The target is an F5/8 type C domain-containing protein, or possibly one domain of it.

Target sequence: MTFNWVFSGDDNPALKRTCIDLEYSLRPRIMRFLLSRFDVDADFTNFYFDVNVDKQWVSISDKTPKEYAIKISPDFDQAINGSSFSSVA

Starting minibinder sequence: YTAAELFARMTPREQRRLGRLRATNKAVKRIILGLLDALEETGRKLRKDPGSKRLQRRRATILRILFRNWDIYDALQDQIVALFEKAAQ

This is the structural model for those sequences.
């Protein structure tokens, strides 16, 4: 799976730290969600996610094939965006 | 070709290799799920004791092993795909 990081400001050290912290909280959450929705042999390299850093909101990228996106889209927002991304900030 | 037709086009050696790759992916998935559970438990403890360097190091270790196992899963899945692509030639 691939993350696209979306932000409005210039690349800077504080933003880089924020993206690292978000990845550490988001990637495991998304891993658990994907593993719960797919069988053992699922190919997760087809999943692309857009992370809006300013809003701290994750969406399924249009780069994700529709047949994969449809399988997760009904539950995705509640599972991923339904709770704070900060786990230990 | 369907997955069953592609499987039938594989040599017996390739079919055995596919079986081993699938069994290994299943084992890696169980390891990932266990690491995700450990990460959640460590996160709960850290919310109660945010300054604990021991828990911070444990969380970092779990994340490192988790991401490594996810990469292993993807690499094994790539080999499975390669077997089916060869069979389709």
């Amino acid at each position: 799976m691939t993350f696209n990081w979306v932000f409005s400001g210039d690349d800077n050290p504080a933003l880089k730290r924020t993206c690292i912290d978000l990845e550490y909280s988001l990637r495991p959450r998304i891993m658990r969600f994907l593993l719960s929705r797919f069988d053992v042999d699922a190919d997760f390299t087809n999943f692309y996610f857009d992370v809006n850093v300013d809003k701290q909101w994750v969406s399924i990228s249009d780069k994700t094939p529709k047949e994969y996106a449809i399988k997760i889209s009904p539950d995705f927002d509640q599972a991923i965006n339904g709770s704070s991304f900060s786990s230990v900030a | 070709y369907t997955a069953a037709e592609l499987f039938a086009r594989m040599t017996p050696r390739e079919q055995r290799r596919l079986g081993r790759l699938r069994a290994t992916n299943k084992a890696v998935k169980r390891i990932i799920l266990g690491l995700l559970d450990a990460l959640e438990e460590t996160g709960r403890k850290l919310r109660k004791d945010p300054g604990s360097k021991r828990l911070q190091r444990r969380r970092a270790t779990i994340l490192r092993i988790l991401f490594r196992n996810w990469d292993i899963y993807d690499a094994l899945q790539d080999q499975i795909v390669a077997l089916f692509e060869k069979a389709a030639q």

All structures and effects on binding here are computed rather than measured, and reflect how a structure prediction model judges the interface.

## Mutant 1: Gln77

Changing the binder's glutamine 77 to asparagine leaves predicted binding about the same. From helix 3, Gln77 hydrogen-bonds to the backbone of target Asp41 and rests against Asp43. The shorter amide bonds to the backbone of target Ala42 instead, while binder Val81 picks up Asp43. One backbone partner seems to substitute for another. The starting design remains the running best.

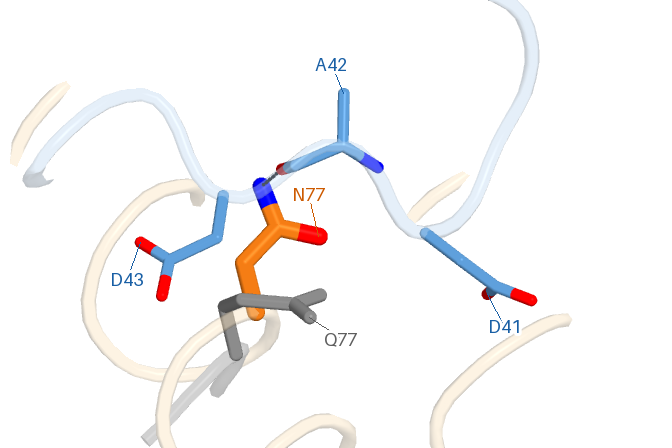
Glutamine 77 to asparagine, with the old side chain in gray, the new one in orange, and target Asp41, Ala42 and Asp43 in blue. Each close-up shows one of several predicted models, with close polar atoms joined by dashes; a bond that most other predictions lack is treated as absent in the text.

## Mutant 2: Glu40

With glutamate 40 changed to tryptophan, the binder is predicted to bind far worse. Glu40, on helix 2, forms a salt bridge with target Arg32, whereas the mutant cannot be placed reliably on the target. Losing the charge, adding a bulky ring, or both could be responsible. Glutamate stays.

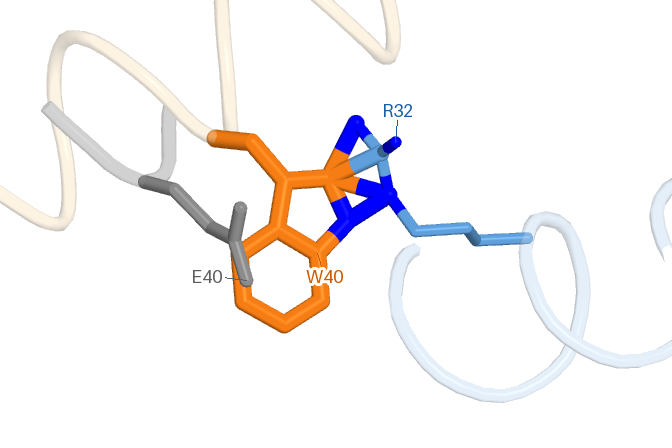
Glutamate 40 to tryptophan, beside target Arg32.

## Mutant 3: Asn25

Editing asparagine 25 to alanine, in helix 2, greatly increases predicted affinity. Asn25 only grazes target Val40, while alanine settles against it. Binder Arg22 also gains contact with Val40 and a salt bridge to target Asp39, and some helix 3 contacts shift. A methyl group plausibly suits valine better than a polar amide does, and alanine also favors a helix. This mutant becomes the running best.

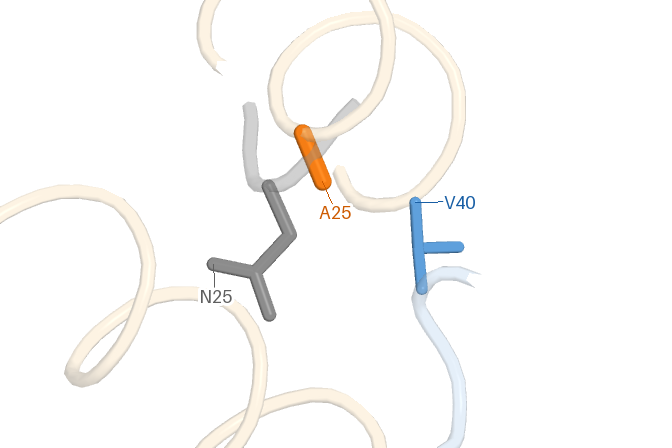
Asparagine 25 to alanine, beside target Val40.

## Mutant 4: Lys29

Predicted binding is sharply reduced when lysine 29 changes to methionine. This helix 2 lysine lies against target Leu35 and hydrogen-bonds to its backbone. The model finds no dependable arrangement for the mutant. Methionine keeps a long nonpolar chain but cannot donate that bond, which suggests that the lysine's amino group matters. The edit is dropped.

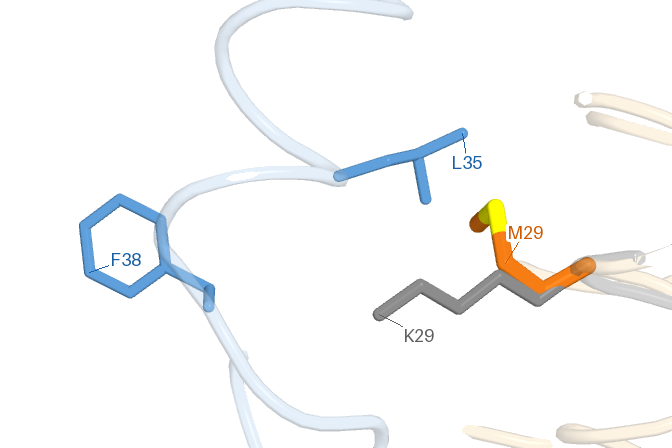
Lysine 29 to methionine, overlaid on the earlier design's pose, with target Leu35 and Phe38.

## Mutant 5: Leu36

Changing leucine 36 to phenylalanine makes the design much less likely to bind, by the model. Leu36 extends from helix 2 to nestle among target Pro28, Met31 and Arg32. With phenylalanine, the binder's placement becomes uncertain. Both side chains are hydrophobic, so the likely difficulty is the size and shape of the rigid ring. Leucine is retained.

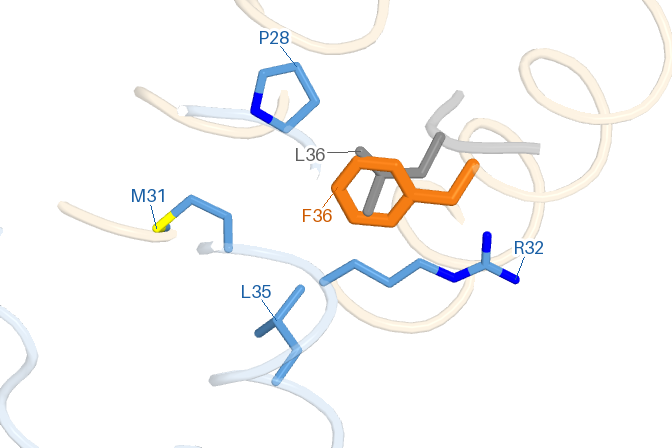
Leucine 36 to phenylalanine, among target Pro28, Met31, Arg32 and Leu35.

## Mutant 6: Ile80

Predicted affinity hardly moves on changing isoleucine 80 to lysine. On helix 3, Ile80 touches target Val40 and Asp41; lysine instead bonds to the Val40 backbone and forms a salt bridge with Asp41. Other binder residues also reach Val40, but Arg22 and Ala25 leave it, and Arg22 loses its bridge to target Asp39. Gains and losses appear to cancel, and the running best keeps isoleucine.

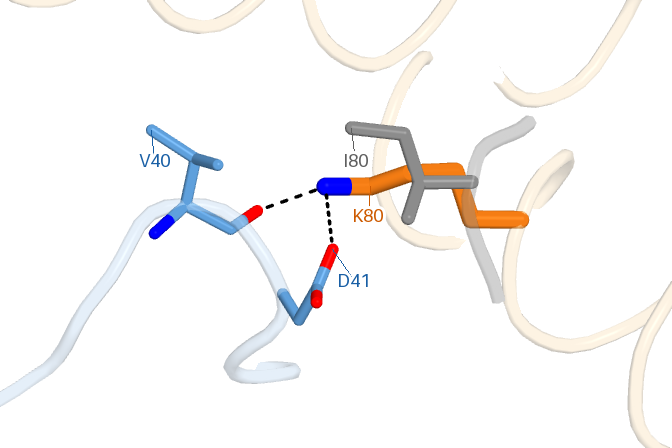
Isoleucine 80 to lysine, with target Val40 and Asp41.

## Mutant 7: Ile32

The isoleucine 32 to proline mutant is predicted to bind much worse. Ile32 sits against target Leu35, and after the edit no reliable complex emerges. Proline lacks the backbone hydrogen that helical bonding needs, so it probably distorts helix 2 as well as removing a hydrophobic contact. It is not carried forward.

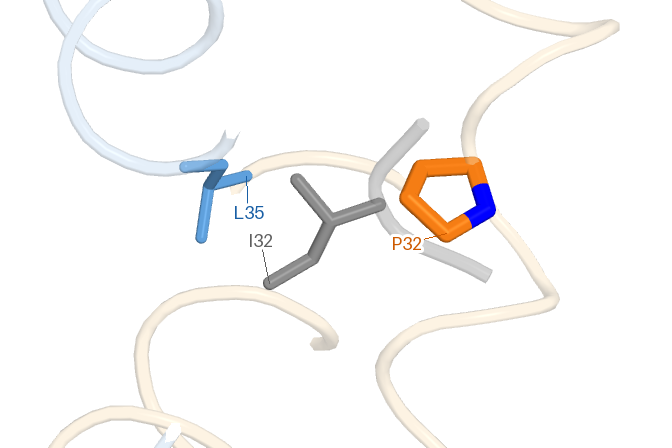
Isoleucine 32 to proline, superimposed on the earlier design's pose, with target Leu35.

## Mutant 8: Leu36

Editing leucine 36 to tryptophan decreases predicted affinity steeply. Leucine's fit against target Pro28, Met31 and Arg32 gives way to a complex the model is unsure of. Together with the phenylalanine result, this suggests a site with room for a branched aliphatic side chain but not an aromatic ring. Leu36 stays.

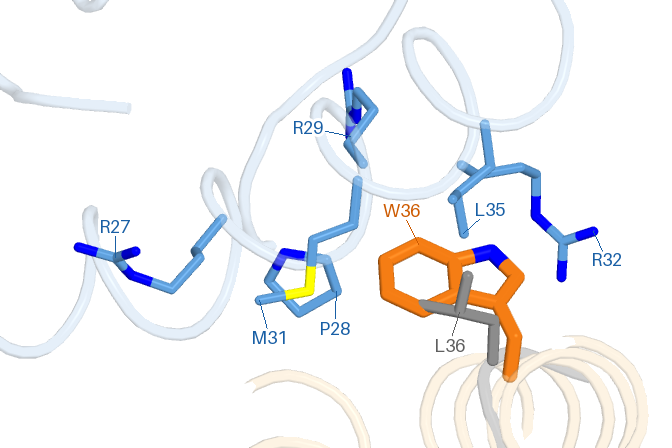
Leucine 36 to tryptophan, overlaid on the earlier design's pose, with target Arg27, Pro28, Arg29, Met31, Arg32 and Leu35.

## Mutant 9: Leu33

When leucine 33 changes to tyrosine, predicted binding is greatly reduced. Leu33 is another helix 2 residue touching target Leu35, and the mutant has no trustworthy placement from which to read new contacts. A larger ring with a polar tip may fit poorly against this nonpolar side chain. The edit is set aside.

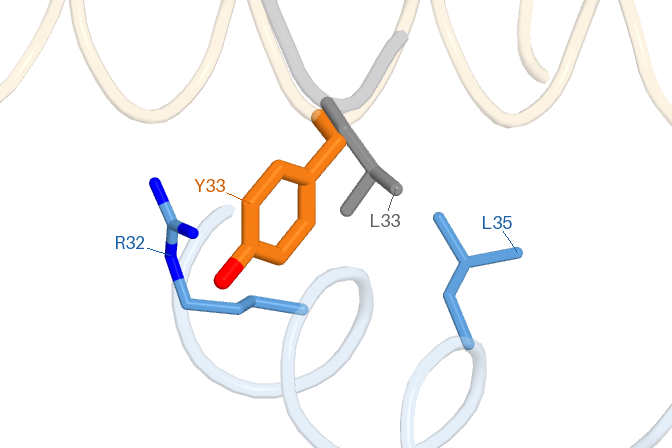
Leucine 33 to tyrosine, superimposed on the earlier design's pose, with target Arg32 and Leu35.

## Mutant 10: Leu66

By the model, changing leucine 66 to glutamine makes binding far less likely. Leu66 meets target Pro28 and Met31 from helix 3, while the glutamine version does not dock convincingly. The side chains are similar in size, so the probable cost is burying an amide against a nonpolar surface. The running best is unchanged.

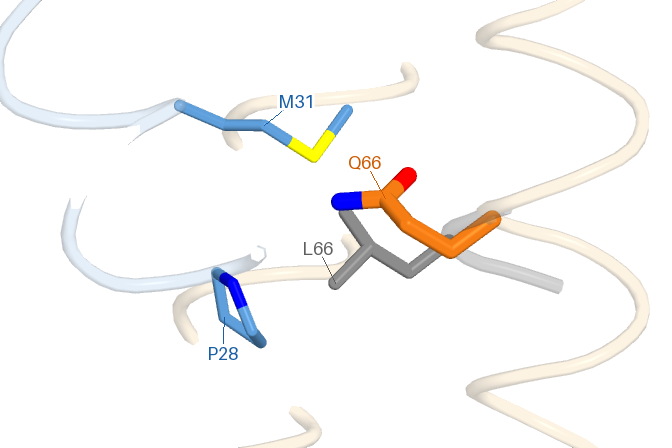
Leucine 66 to glutamine, with target Pro28 and Met31.

## Mutant 11: Phe84

With phenylalanine 84 changed to tryptophan, the design is predicted to bind better. Phe84, near the end of helix 3, makes only glancing contact with target Asp41. Tryptophan lies against that residue and hydrogen-bonds to it. Its ring nitrogen supplies a donor that phenylalanine lacks, which plausibly explains the gain. Trp84 joins Ala25 in the running best.

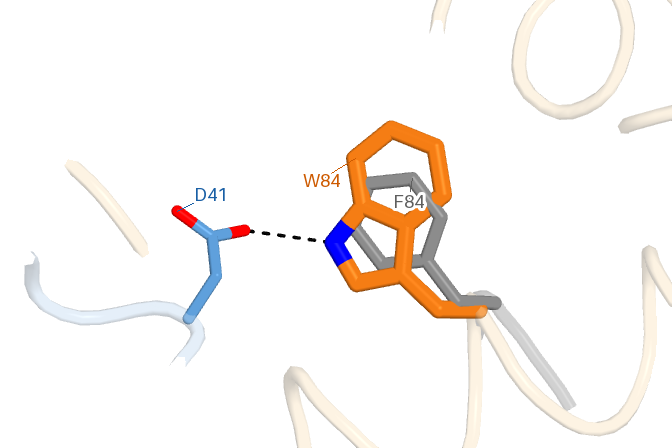
Phenylalanine 84 to tryptophan, beside target Asp41.

## Mutant 12: Asp74

Changing aspartate 74 to glutamate, in helix 3, improves predicted binding. Aspartate scarcely reaches target Thr45, whereas glutamate rests against Phe44 and Thr45 and bonds to the backbone of target Met1. The charge is the same, so extra reach is the likely benefit. Elsewhere, binder Leu46 meets target Val88 and binder Trp70 meets target Leu34, although binder Lys29 and Leu36 lose hydrogen bonds to target Phe38 and Arg32, respectively. Glu74 is carried forward.

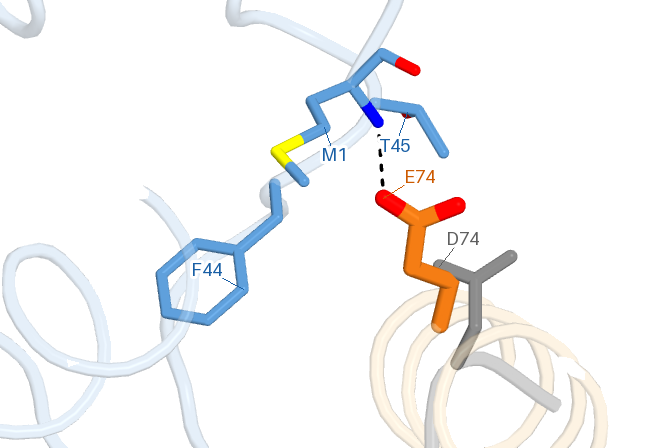
Aspartate 74 to glutamate, with target Met1, Phe44 and Thr45.

## Mutant 13: Gly43

Predicted binding is essentially unchanged by editing glycine 43 to glutamate. This helix 2 glycine has no consistent target contact, while glutamate hydrogen-bonds to target Ser87 and touches Val88. These lie in a loop near the end of the target chain, where flexibility and exposure to water may make contacts worth little. Glycine stays.

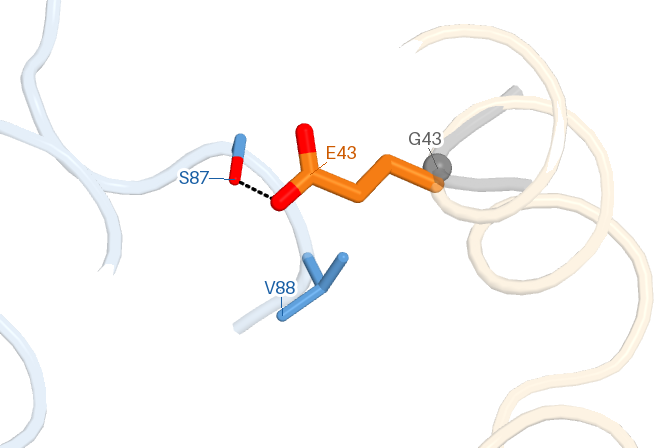
Glycine 43 to glutamate, with target Ser87 and Val88.

## Mutant 14: Glu40

The glutamate 40 to aspartate mutant is predicted to bind about as well as the running best. The shorter acid preserves the salt bridge to target Arg32, though binder Leu46 loses touch with target Val88. Set beside the tryptophan result, this suggests that a modestly sized acid matters more than its exact length. Glu40 is retained.

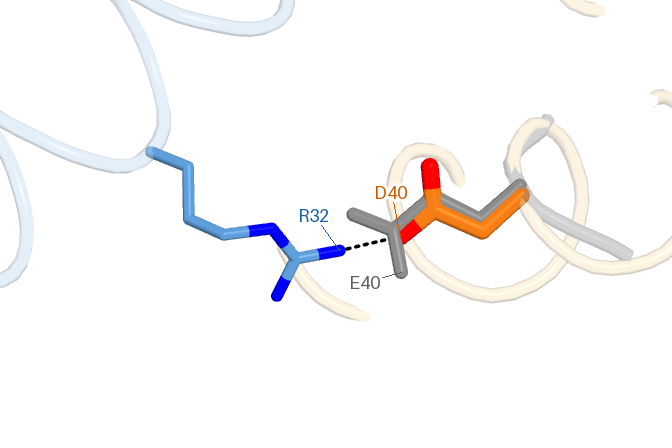
Glutamate 40 to aspartate, beside target Arg32.

## Mutant 15: Gln77

Predicted affinity decreases greatly when glutamine 77 changes to tryptophan. In the running best, Gln77 bonds to the backbone of target Ala42 and Phe44. Tryptophan lies along target Asp41, Ala42 and Asp43 without those bonds, and binder Arg22 and Ala25 lose contacts with the same loop. Since asparagine keeps backbone bonding and is tolerated in the starting design, this position appears to suit a compact amide. The edit is dropped.

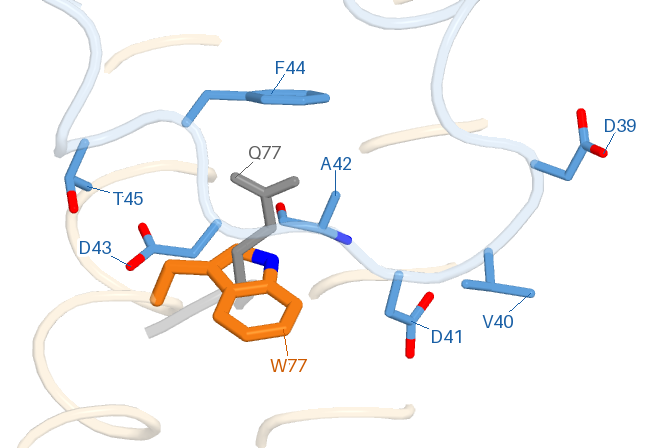
Glutamine 77 to tryptophan, with the target stretch from Asp39 to Thr45.

## Mutant 16: Tyr73

Editing tyrosine 73 to leucine leaves the design about as likely to bind, by the model. From helix 3, Tyr73 touches target Leu35, Val40 and Phe44, of which leucine keeps only Phe44. Among other shifts, binder Lys26 gains contact with Val40 as binder Ile80 loses it. Such rearrangement may compensate, but the contacts do not clearly explain the tolerance. Tyrosine stays.

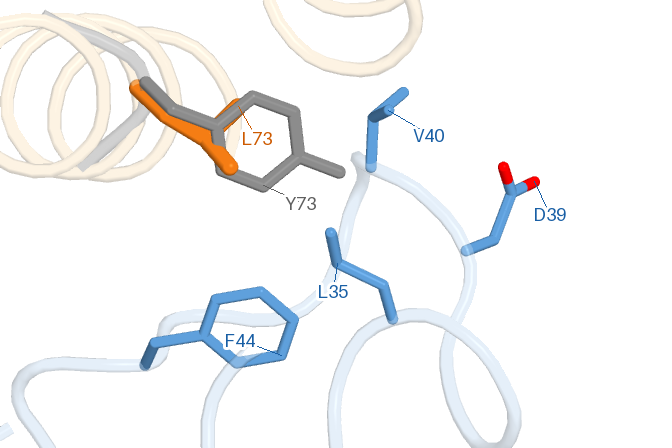
Tyrosine 73 to leucine, with target Leu35, Asp39, Val40 and Phe44.

## What the predictions favor

The best design overall is mutant 12, which combines asparagine 25 to alanine, phenylalanine 84 to tryptophan and aspartate 74 to glutamate. It is predicted to bind far better than the starting design, and the model is confident in its interface.

Final sequence: YTAAELFARMTPREQRRLGRLRATAKAVKRIILGLLDALEETGRKLRKDPGSKRLQRRRATILRILFRNWDIYEALQDQIVALWEKAAQ

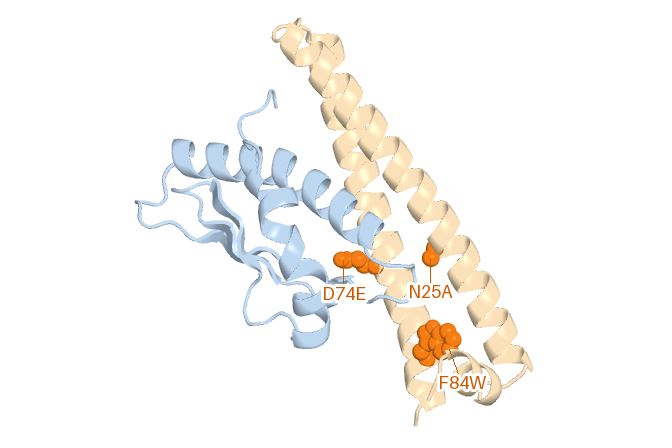
The whole final complex, with the target in pale blue, the binder in pale orange, and side chains that differ from the start as orange spheres.

The predictions favor a binder that covers target Pro28, Met31 and Leu35 with aliphatic side chains, here Ile32, Leu33, Leu36 and Leu66. Binder Phe67 and Trp70 extend this hydrophobic face, though no mutant tests them. Around it, the model prefers lysine at binder position 29 to bond with the target backbone, and an acid of either length at 40 to pair with target Arg32.

Along the target stretch from Val40 to Thr45, the favored binder residues are a small alanine at 25, the longer acid at 74, an amide at 77 and a hydrogen-bonding tryptophan at 84. Positions 43, 73 and 80 accept the alternatives tried, with no predicted gain.

The edits to avoid, by these predictions, are aromatic rings at 33, 36, 40 or 77, proline at 32, a polar side chain at 66, and removal of the amino group at 29.